# Fitting a minibinder to the F-box protein At1g70590

The site on the plant F-box protein At1g70590 poses a problem of mixed chemistry. Its largely helical surface sets oily and aromatic side chains beside charged and polar ones, and a binder that covers them must compensate for any hydrogen bonds to water that it removes. The candidate here is a 69-residue minibinder with two helices. Every structure and effect described below is computed, not measured.

Target sequence: MLAAEPPQPEEAVHWLNLASKAGHVRARYQLALCLHQGCGVDRNLQEAAKWYLKAAEGGYVRAMYNVALCYSFGEGFAHNNRQSRNWMRRAADRGHSKAQFEHGLRLFSEGEMMKAVVYLELATRAGETAASHVKNVILQQLSATSRDRVMFLADNWRALP

Starting binder sequence: MKLSKKEQQKQREAEAKQIRKTMLLAAEALTKGFKDADPNLSPRDQRLLRKLLKMINDWKEAIVKALLG

Backbone model:
């Protein structure tokens, strides 16, 4: 029975392609991953970036993070730090842990130490080990009052829909 | 007076030294965090680590320049 057998990578890409053309944002993200990695389809960074972007514009948060990296590295898009920053912030504000980590580091590099450590704390709570290490270095520079403020902001933080 | 002005300059130099130390510790902590997650960094993770280390270094240079002139 065809329905009882696990799909081959090329068959999975076929179904992802149909669902992506039908507008399913999760399928668009998964198709982009396949094109990015060359799994079940020839590797194609330009097409991967386009499908990541369509998924991100449809609200798929994981895709927002990948679009930001595509702009940052010039993979499938021309290099664009402004677009990378904007998509990273959007992903971070919607709870993406790696985006919170990178956005936190950017804020730190811009001198926004309080905001930076709040994002690094959120990333830490989500299991980002590297964020934990950097956060601890920054926390040692803060007063007890500032550390309490950071924890209060992180405790009351809510992701955007 | 003379001590106050001299003390202010010494304080800015001490702040610059502390910022350099903090940024070096942050860079070490970042590198350790990536390698703790995967000791054999993928090419993508290596590019990301280099990007993030550059961000820390650029901030260090900017802060020190603002403090020391």
């Amino acid at each position: 029975m065809l329905a009882a057998e696990p799909p081959q990578p090329e068959e999975a890409v076929h179904w992802l392609n149909l669902a992506s053309k039908a507008g399913h944002v999760r399928a668009r993200y998964q198709l982009a991953l396949c094109l990015h990695q060359g799994c079940g389809v020839d590797r194609n960074l330009q097409e991967a970036a386009k499908w990541y972007l369509k998924a991100a514009e449809g609200g798929y948060v994981r895709a927002m993070y990948n679009v930001a990296l595509c702009y940052s590295f010039g993979e499938g898009f021309a290099h664009n730090n402004r677009q990378s920053r904007n998509w990273m912030r959007r992903a971070a504000d919607r709870g993406h842990s790696k985006a919170q980590f990178e956005h936190g580091l950017r804020l730190f590099s811009e001198g926004e130490m309080m905001k930076a450590v709040v994002y690094l704390e959120l990333a830490t709570r989500a299991g980002e080990t590297a964020a934990s290490h950097v956060k601890n270095v920054i926390l040692q520079q803060l007063s007890a009052t500032s550390r309490d403020r950071v924890m209060f902001l992180a405790d009351n933080w809510r992701a955007l829909p | 007076m003379k001590l106050s002005k001299k003390e202010q300059q010494k304080q800015r130099e001490a702040e610059a030294k502390q910022i350099r130390k903090t940024m070096l510790l942050a860079a070490e902590a970042l590198t350790k965090g990536f390698k703790d997650a995967d000791p054999n960094l993928s090419p993508r993770d290596q590019r990301l680590l280099r990007k993030l280390l550059k961000m820390i270094n650029d901030w260090k240079e900017a802060i020190v320049k603002a403090l020391l002139g």

Each design makes one change to the best design so far and is compared with it. The changed residue always belongs to the binder.

## The first helix

Does changing phenylalanine 34 to tryptophan make the binder a weaker or stronger partner for the target? The starting design has no reliable placement on the target, so the contacts of Phe34 are unknown.

Result: Weaker, the prediction suggests. The variant cannot be placed reliably either, so no contacts explain why the larger ring fares worse. The starting design is kept.

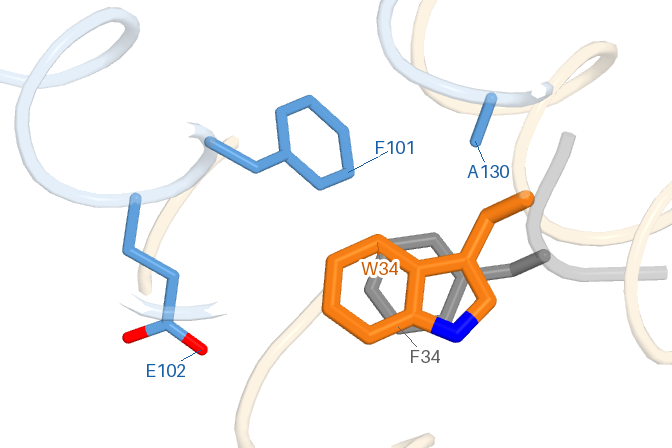
Phenylalanine 34 to tryptophan, with the old side chain in gray, the new one in orange, and target Phe101, Glu102 and Ala130 in blue. Dashes in these pictures mark polar contacts in a single prediction; the text goes by what most predictions agree on, which may be fewer bonds.

Can changing glycine 33 to serine be regarded as beneficial for engaging the target? Gly33 lies in the first helix and likewise has no dependable contacts.

Result: Yes, the predicted benefit is large, and this becomes the best design so far. The binder now takes a defined position, yet Ser33 only grazes target Lys98, too little to explain the gain. Glycine makes a backbone flexible, so replacing it may steady the helix.

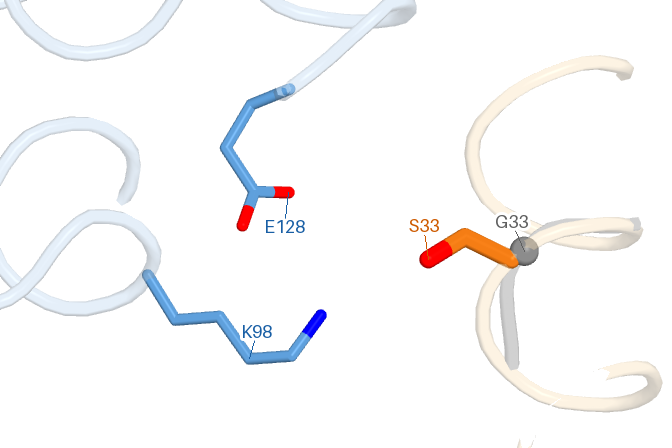
Glycine 33 to serine near target Lys98 and Glu128, with the old binder laid onto the new pose.

Does changing leucine 25 to glutamine hurt or help binding? Leu25 rests against target His133.

Result: Neither, as modelled. Gln25 leans on the same histidine, which suggests that this contact does not need a purely hydrocarbon side chain. Leu25 stays.

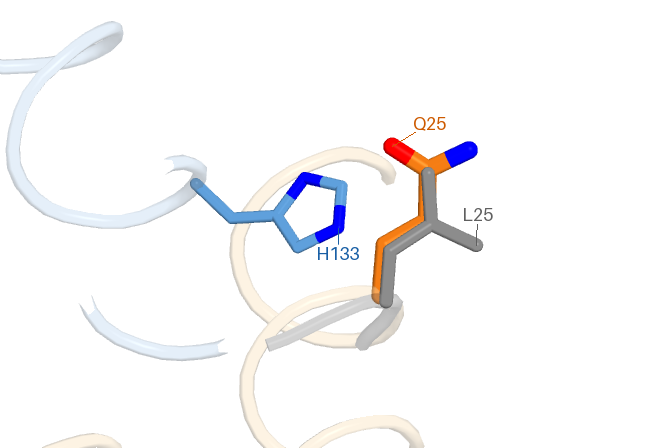
Leucine 25 to glutamine beside target His133.

## The second helix near target Glu75

Should we worry that changing arginine 44 to isoleucine might wreck binding? Arg44, in the second helix, lies against target His36, Leu69, Phe73 and Glu75. It also hydrogen-bonds to target Asn66 and forms a salt bridge with Glu75.

Result: Yes, binding is predicted to worsen greatly. Ile44 keeps only the contact with His36. A short, uncharged side chain can supply neither the hydrogen bond nor the salt bridge, and it probably lacks the reach to cover the neighbouring nonpolar surface. Arg44 stays.

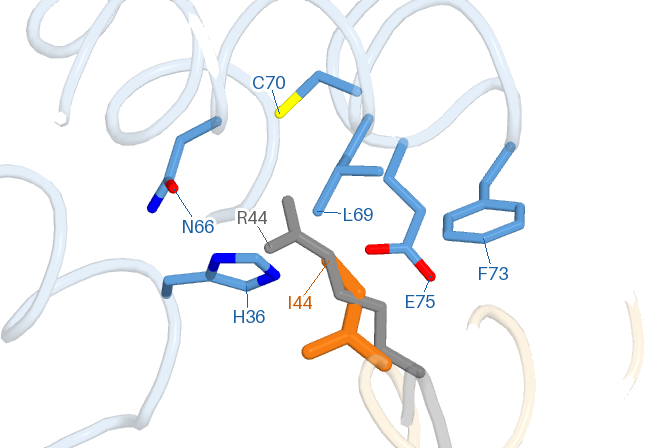
Arginine 44 to isoleucine among target His36, Asn66, Leu69, Phe73 and Glu75.

## The surface around target His133 and Val137

Is the binder a weaker or stronger partner after changing isoleucine 19 to asparagine? Ile19, in the first helix, sits against target Val137.

Result: Far weaker, by prediction. The variant no longer settles into a trustworthy position. Asparagine's polar amide is a poor match for valine, so the likely cause is the loss of a hydrophobic contact that helps locate the helix. The change is dropped.

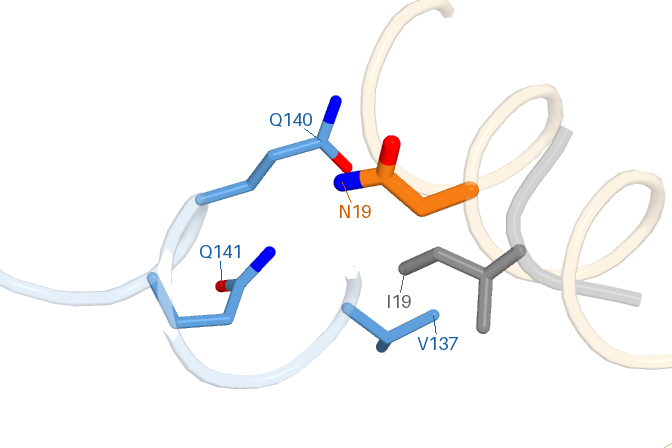
Isoleucine 19 to asparagine near target Val137, Gln140 and Gln141, with the variant laid onto the earlier design's pose.

Is changing isoleucine 19 to serine beneficial? The comparison is again with Ile19 resting on target Val137.

Result: No, it is predicted to be highly detrimental. Ser19 scarcely reaches the valine. Both polar replacements fare badly, suggesting that this position needs a sizeable nonpolar side chain. Ile19 stays.

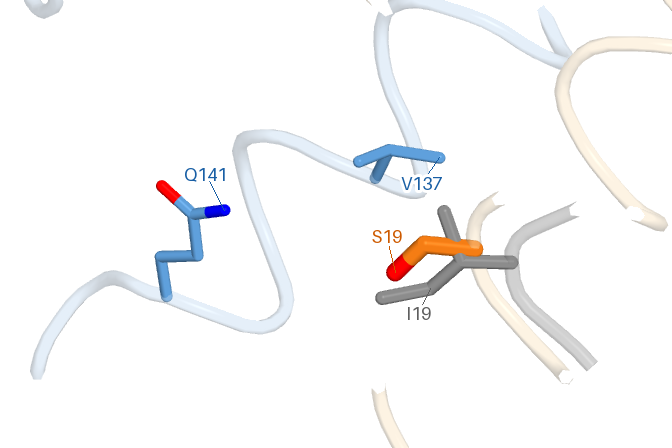
Isoleucine 19 to serine beside target Val137 and Gln141.

Does changing alanine 26 to threonine help or hurt? The methyl group of Ala26, in the first helix, meets target His133.

Result: It hurts predicted binding badly. Thr26 touches target Ala130 as well as His133, but binder Met23 loses its contact with target Val137, and binder Arg44 no longer packs against target Glu75. The branched side chain may act as a wedge, shifting the binder enough to disturb distant contacts. Ala26 stays.

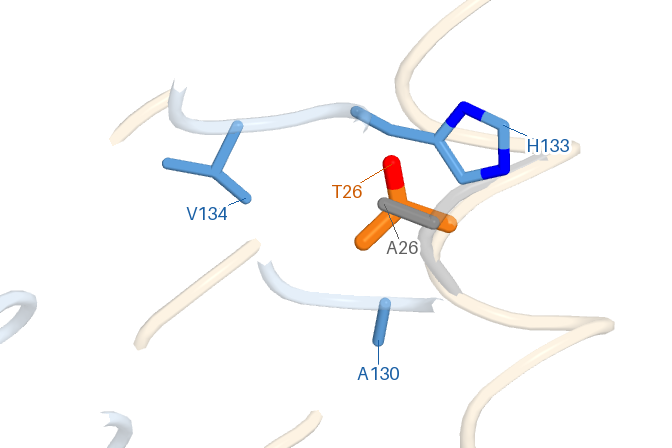
Alanine 26 to threonine facing target Ala130, His133 and Val134.

Is there reason to fear for binding if we change alanine 26 to valine? Here too, the alanine being replaced touches target His133.

Result: Yes, binding is expected to be far worse. Val26 contacts target His133 and Val134, while binder Ile19, Thr22 and Met23 lose their contacts with target Val137, His133 and Val134, respectively. Valine is shaped like threonine but is nonpolar, so bulk is a likelier culprit than polarity. The alanine is kept.

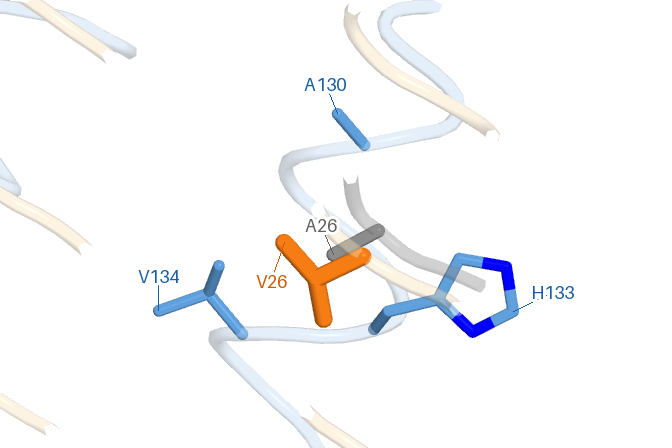
Alanine 26 to valine facing target Ala130, His133 and Val134.

Does changing tryptophan 59 to isoleucine give a weaker or stronger partner? From the second helix, Trp59 spreads across target Phe108, Val134, Val137 and Ile138.

Result: Much stronger in the prediction, and this becomes the best design so far, carrying both Ser33 and Ile59. The isoleucine nestles against target Leu105 and Phe108, and binder Ile63 gains a contact with target Gln141. The broad tryptophan ring may prop the surfaces apart, whereas a compact hydrophobic group lets the helix settle. Touching more of the target need not mean fitting it better.

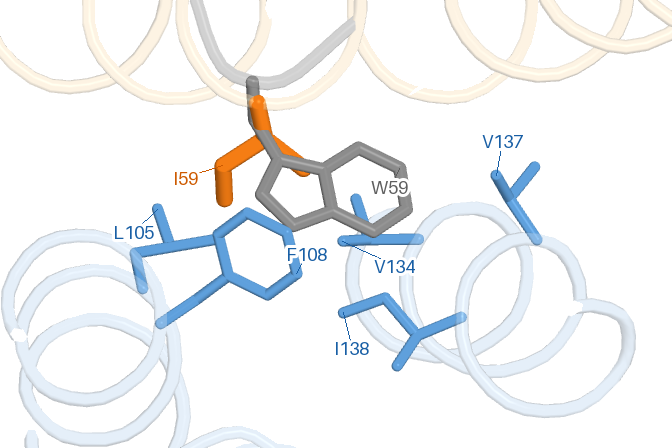
Tryptophan 59 to isoleucine among target Leu105, Phe108, Val134, Val137 and Ile138.

## Around the rings of target Phe73 and His133

Can changing arginine 47 to glutamate be considered beneficial? Arg47, in the second helix, lies on target Phe73, hydrogen-bonds to its backbone and forms a salt bridge with target Glu75.

Result: No, it is predicted to be inconsequential. Glu47 keeps only the packing against Phe73. Binder Arg44 also loses its contact with target His36 and its hydrogen bond to Asn66, and binder Lys51 loses its salt bridge with target Glu102. The contacts do not explain why these losses cost so little. Arg47 stays.

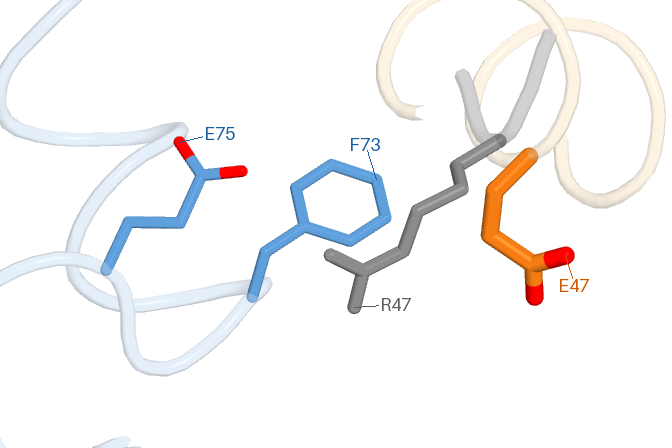
Arginine 47 to glutamate beside target Phe73 and Glu75.

With Ile59 now in the binder, does changing leucine 25 to glutamine hurt or help? Leu25 still touches target His133.

Result: Neither, according to the prediction. Gln25 again preserves the contact, so the position seems equally tolerant in both settings. The leucine is retained.

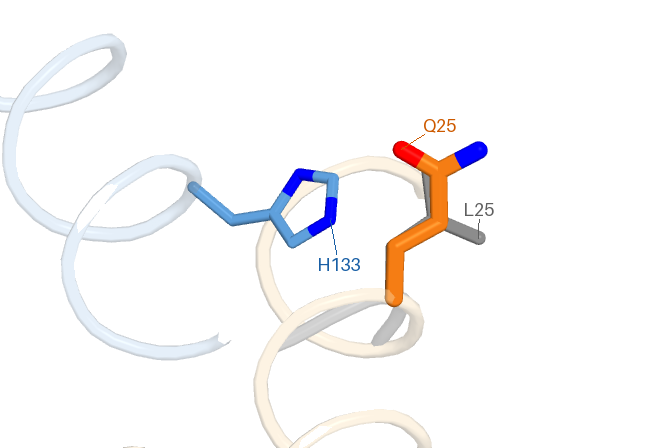
Leucine 25 to glutamine next to target His133.

Should changing lysine 51 to arginine cause concern? Lys51, in the second helix, hydrogen-bonds to target Ser72, rests on Phe73 and forms a salt bridge with Glu102. It also sits near the like charge of target Arg106.

Result: No, predicted binding is about the same. Arg51 keeps the favorable interactions, and the close approach to Arg106 disappears without evident benefit. One long, positive side chain apparently substitutes for the other. Lys51 stays.

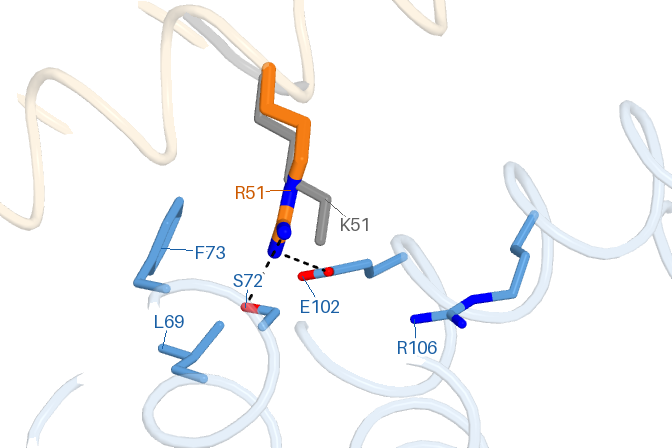
Lysine 51 to arginine among target Ser72, Phe73, Glu102 and Arg106.

Is the binder a weaker or stronger partner after changing leucine 48 to tyrosine? Leu48, in the second helix, presses against target Leu69 and Phe73.

Result: Apparently neither, as computed. Tyr48 keeps those contacts, reaches target Tyr65 and Glu102, and hydrogen-bonds to the glutamate. Binder Ser33 gains a hydrogen bond to target Lys98, while binder Lys51 slips off target Phe73. The new hydrogen bonds may do little more than replace bonds to water. Leu48 stays.

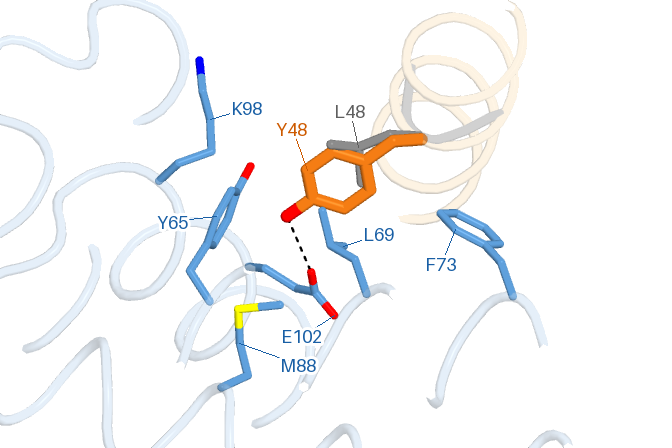
Leucine 48 to tyrosine among target Tyr65, Leu69, Phe73, Lys98 and Glu102.

Does changing leucine 48 to arginine benefit engagement of the target? The leucine's partners are, as before, target Leu69 and Phe73.

Result: No, the predicted effect is negligible. Arg48 covers both, and it also touches and hydrogen-bonds to target Tyr65. Its hydrocarbon stem probably stands in for leucine, preserving the packing that all three residues tried here share. The change is not carried forward.

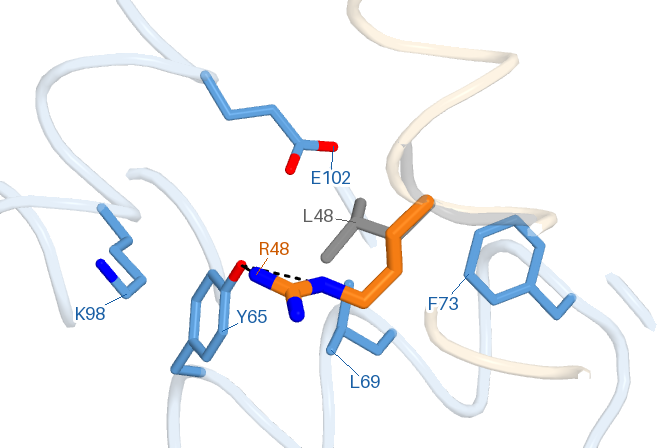
Leucine 48 to arginine among target Tyr65, Leu69, Phe73, Lys98 and Glu102.

## Toward the binder's C-terminus

Does changing glycine 69 to serine help or hurt? Gly69 ends the binder in a loop and makes no lasting contact with the target.

Result: Neither, in the prediction. Ser69 also finds no steady partner, and although binder Arg47 loses its salt bridge with target Glu75, that link already appears dispensable. Unlike position 33, a chain end probably has little structure to steady. Gly69 stays.

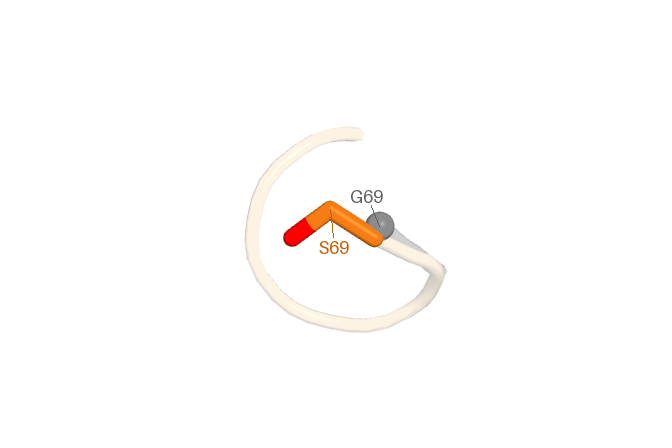
Glycine 69 to serine, with no target residue near enough to draw.

Need we worry about changing aspartate 58 to glutamate? Asp58 is in the second helix and has no consistent partner on the target.

Result: No, it is predicted to leave binding alone. Glu58 makes no persistent contact either, so the same charge on a longer side chain presumably changes little for the target. Asp58 stays.

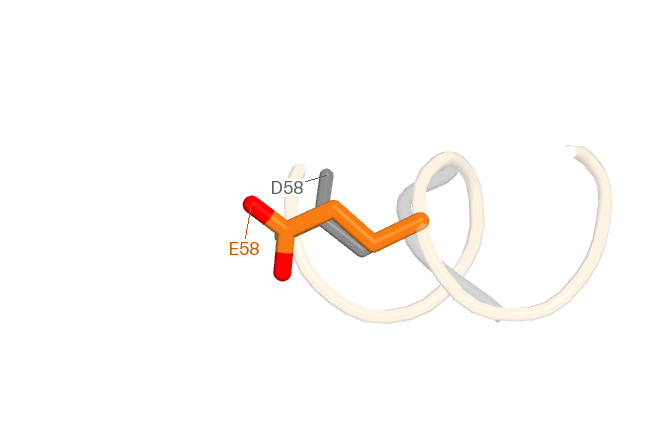
Aspartate 58 to glutamate, with no target residue close enough to show.

## Facing target Val134 and Leu105

Does changing methionine 23 to glycine make a weaker or stronger partner? Met23, in the first helix, lies across target Val134 and Val137.

Result: Weaker, as modelled. Gly23 has no stable contact with the target. Binder Ile56 gains contacts with target Leu105 and Val134, and binder Ile59 also reaches Val134, but binder Lys51 loses its salt bridge with target Glu102. This rearrangement apparently cannot replace methionine's hydrophobic cover, and glycine may also loosen the helix. Met23 stays.

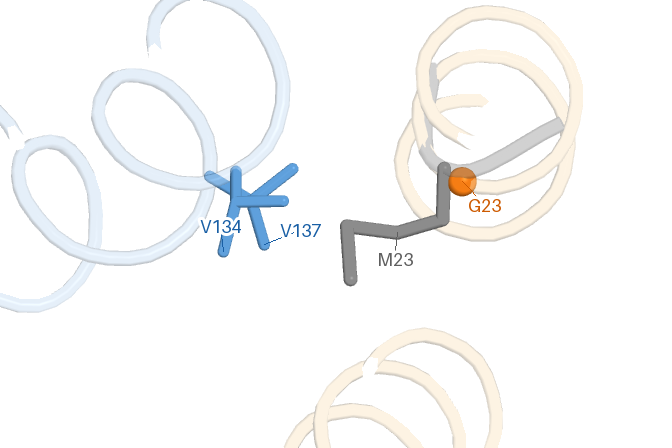
Methionine 23 to glycine opposite target Val134 and Val137.

Can changing methionine 55 to tyrosine be counted as beneficial? Met55, in the second helix, leans on target Leu105 and Arg106.

Result: No, it makes little predicted difference. Tyr55 keeps both contacts and adds target Ser109. There seems to be room for a ring here, but no particular reward for it. Met55 stays.

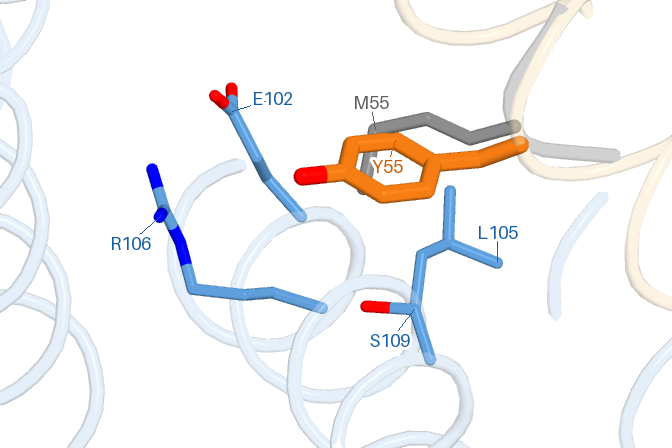
Methionine 55 to tyrosine near target Glu102, Leu105, Arg106 and Ser109.

Does changing alanine 26 to methionine hurt or help? In the best design so far, Ala26 still sits against target His133.

Result: It hurts, with a large predicted loss. Met26 touches target Ala130, His133 and Val134, but binder Leu25 loses His133, and binder Ala29 loses target Thr129 and Ala130. Even a flexible, unbranched side chain fares badly, which points to size as the problem shared with threonine and valine. Ala26 stays.

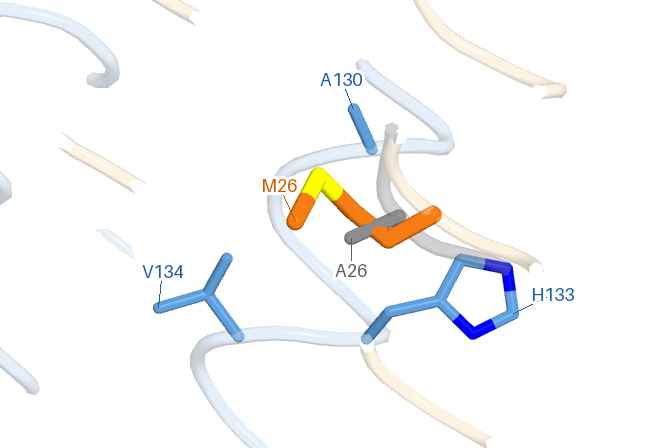
Alanine 26 to methionine facing target Ala130, His133 and Val134.

## The whole interface

The best design overall carries two changes, glycine 33 to serine and tryptophan 59 to isoleucine. It is predicted to bind far better than the start, with a confidently modelled interface.

Final binder sequence: MKLSKKEQQKQREAEAKQIRKTMLLAAEALTKSFKDADPNLSPRDQRLLRKLLKMINDIKEAIVKALLG

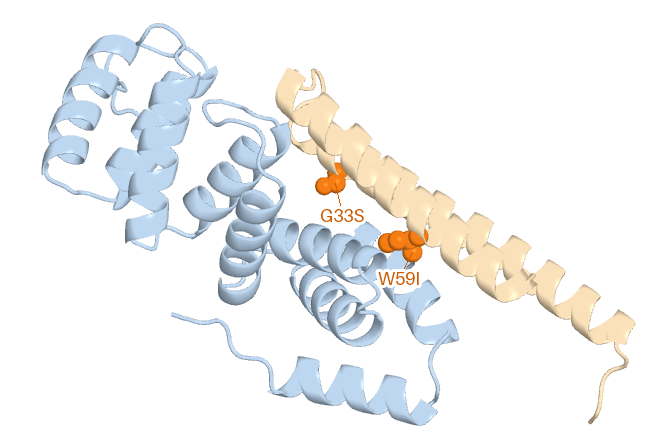
The final complex, with the target in pale blue, the binder in pale orange and the changed side chains, Ser33 and Ile59, as orange spheres.

On the binder's first helix, the predictions favor a close nonpolar fit. Ile19 and Met23 cover target Val137 and Val134, while a small Ala26 lies against target His133. They disfavor small polar residues at 19, glycine at 23 and each larger residue tried at 26. Serine is much preferred to glycine at 33, possibly for helix stability, and phenylalanine beats tryptophan at 34, though that comparison lacks a reliable structure.

On the second helix, the predictions favor a compact hydrophobic residue over tryptophan at 59, facing target Leu105 and Phe108. At 44 they favor arginine, whose length and charge suit target Asn66, Phe73 and Glu75, over a short nonpolar side chain. Binder positions 25, 47, 48, 51, 55, 58 and 69 accept the alternatives tried without clear gain. As modelled, this target wants that arginine in place and hydrophobic side chains sized to let both helices sit close, without extra bulk that gains a local contact at its neighbours' expense.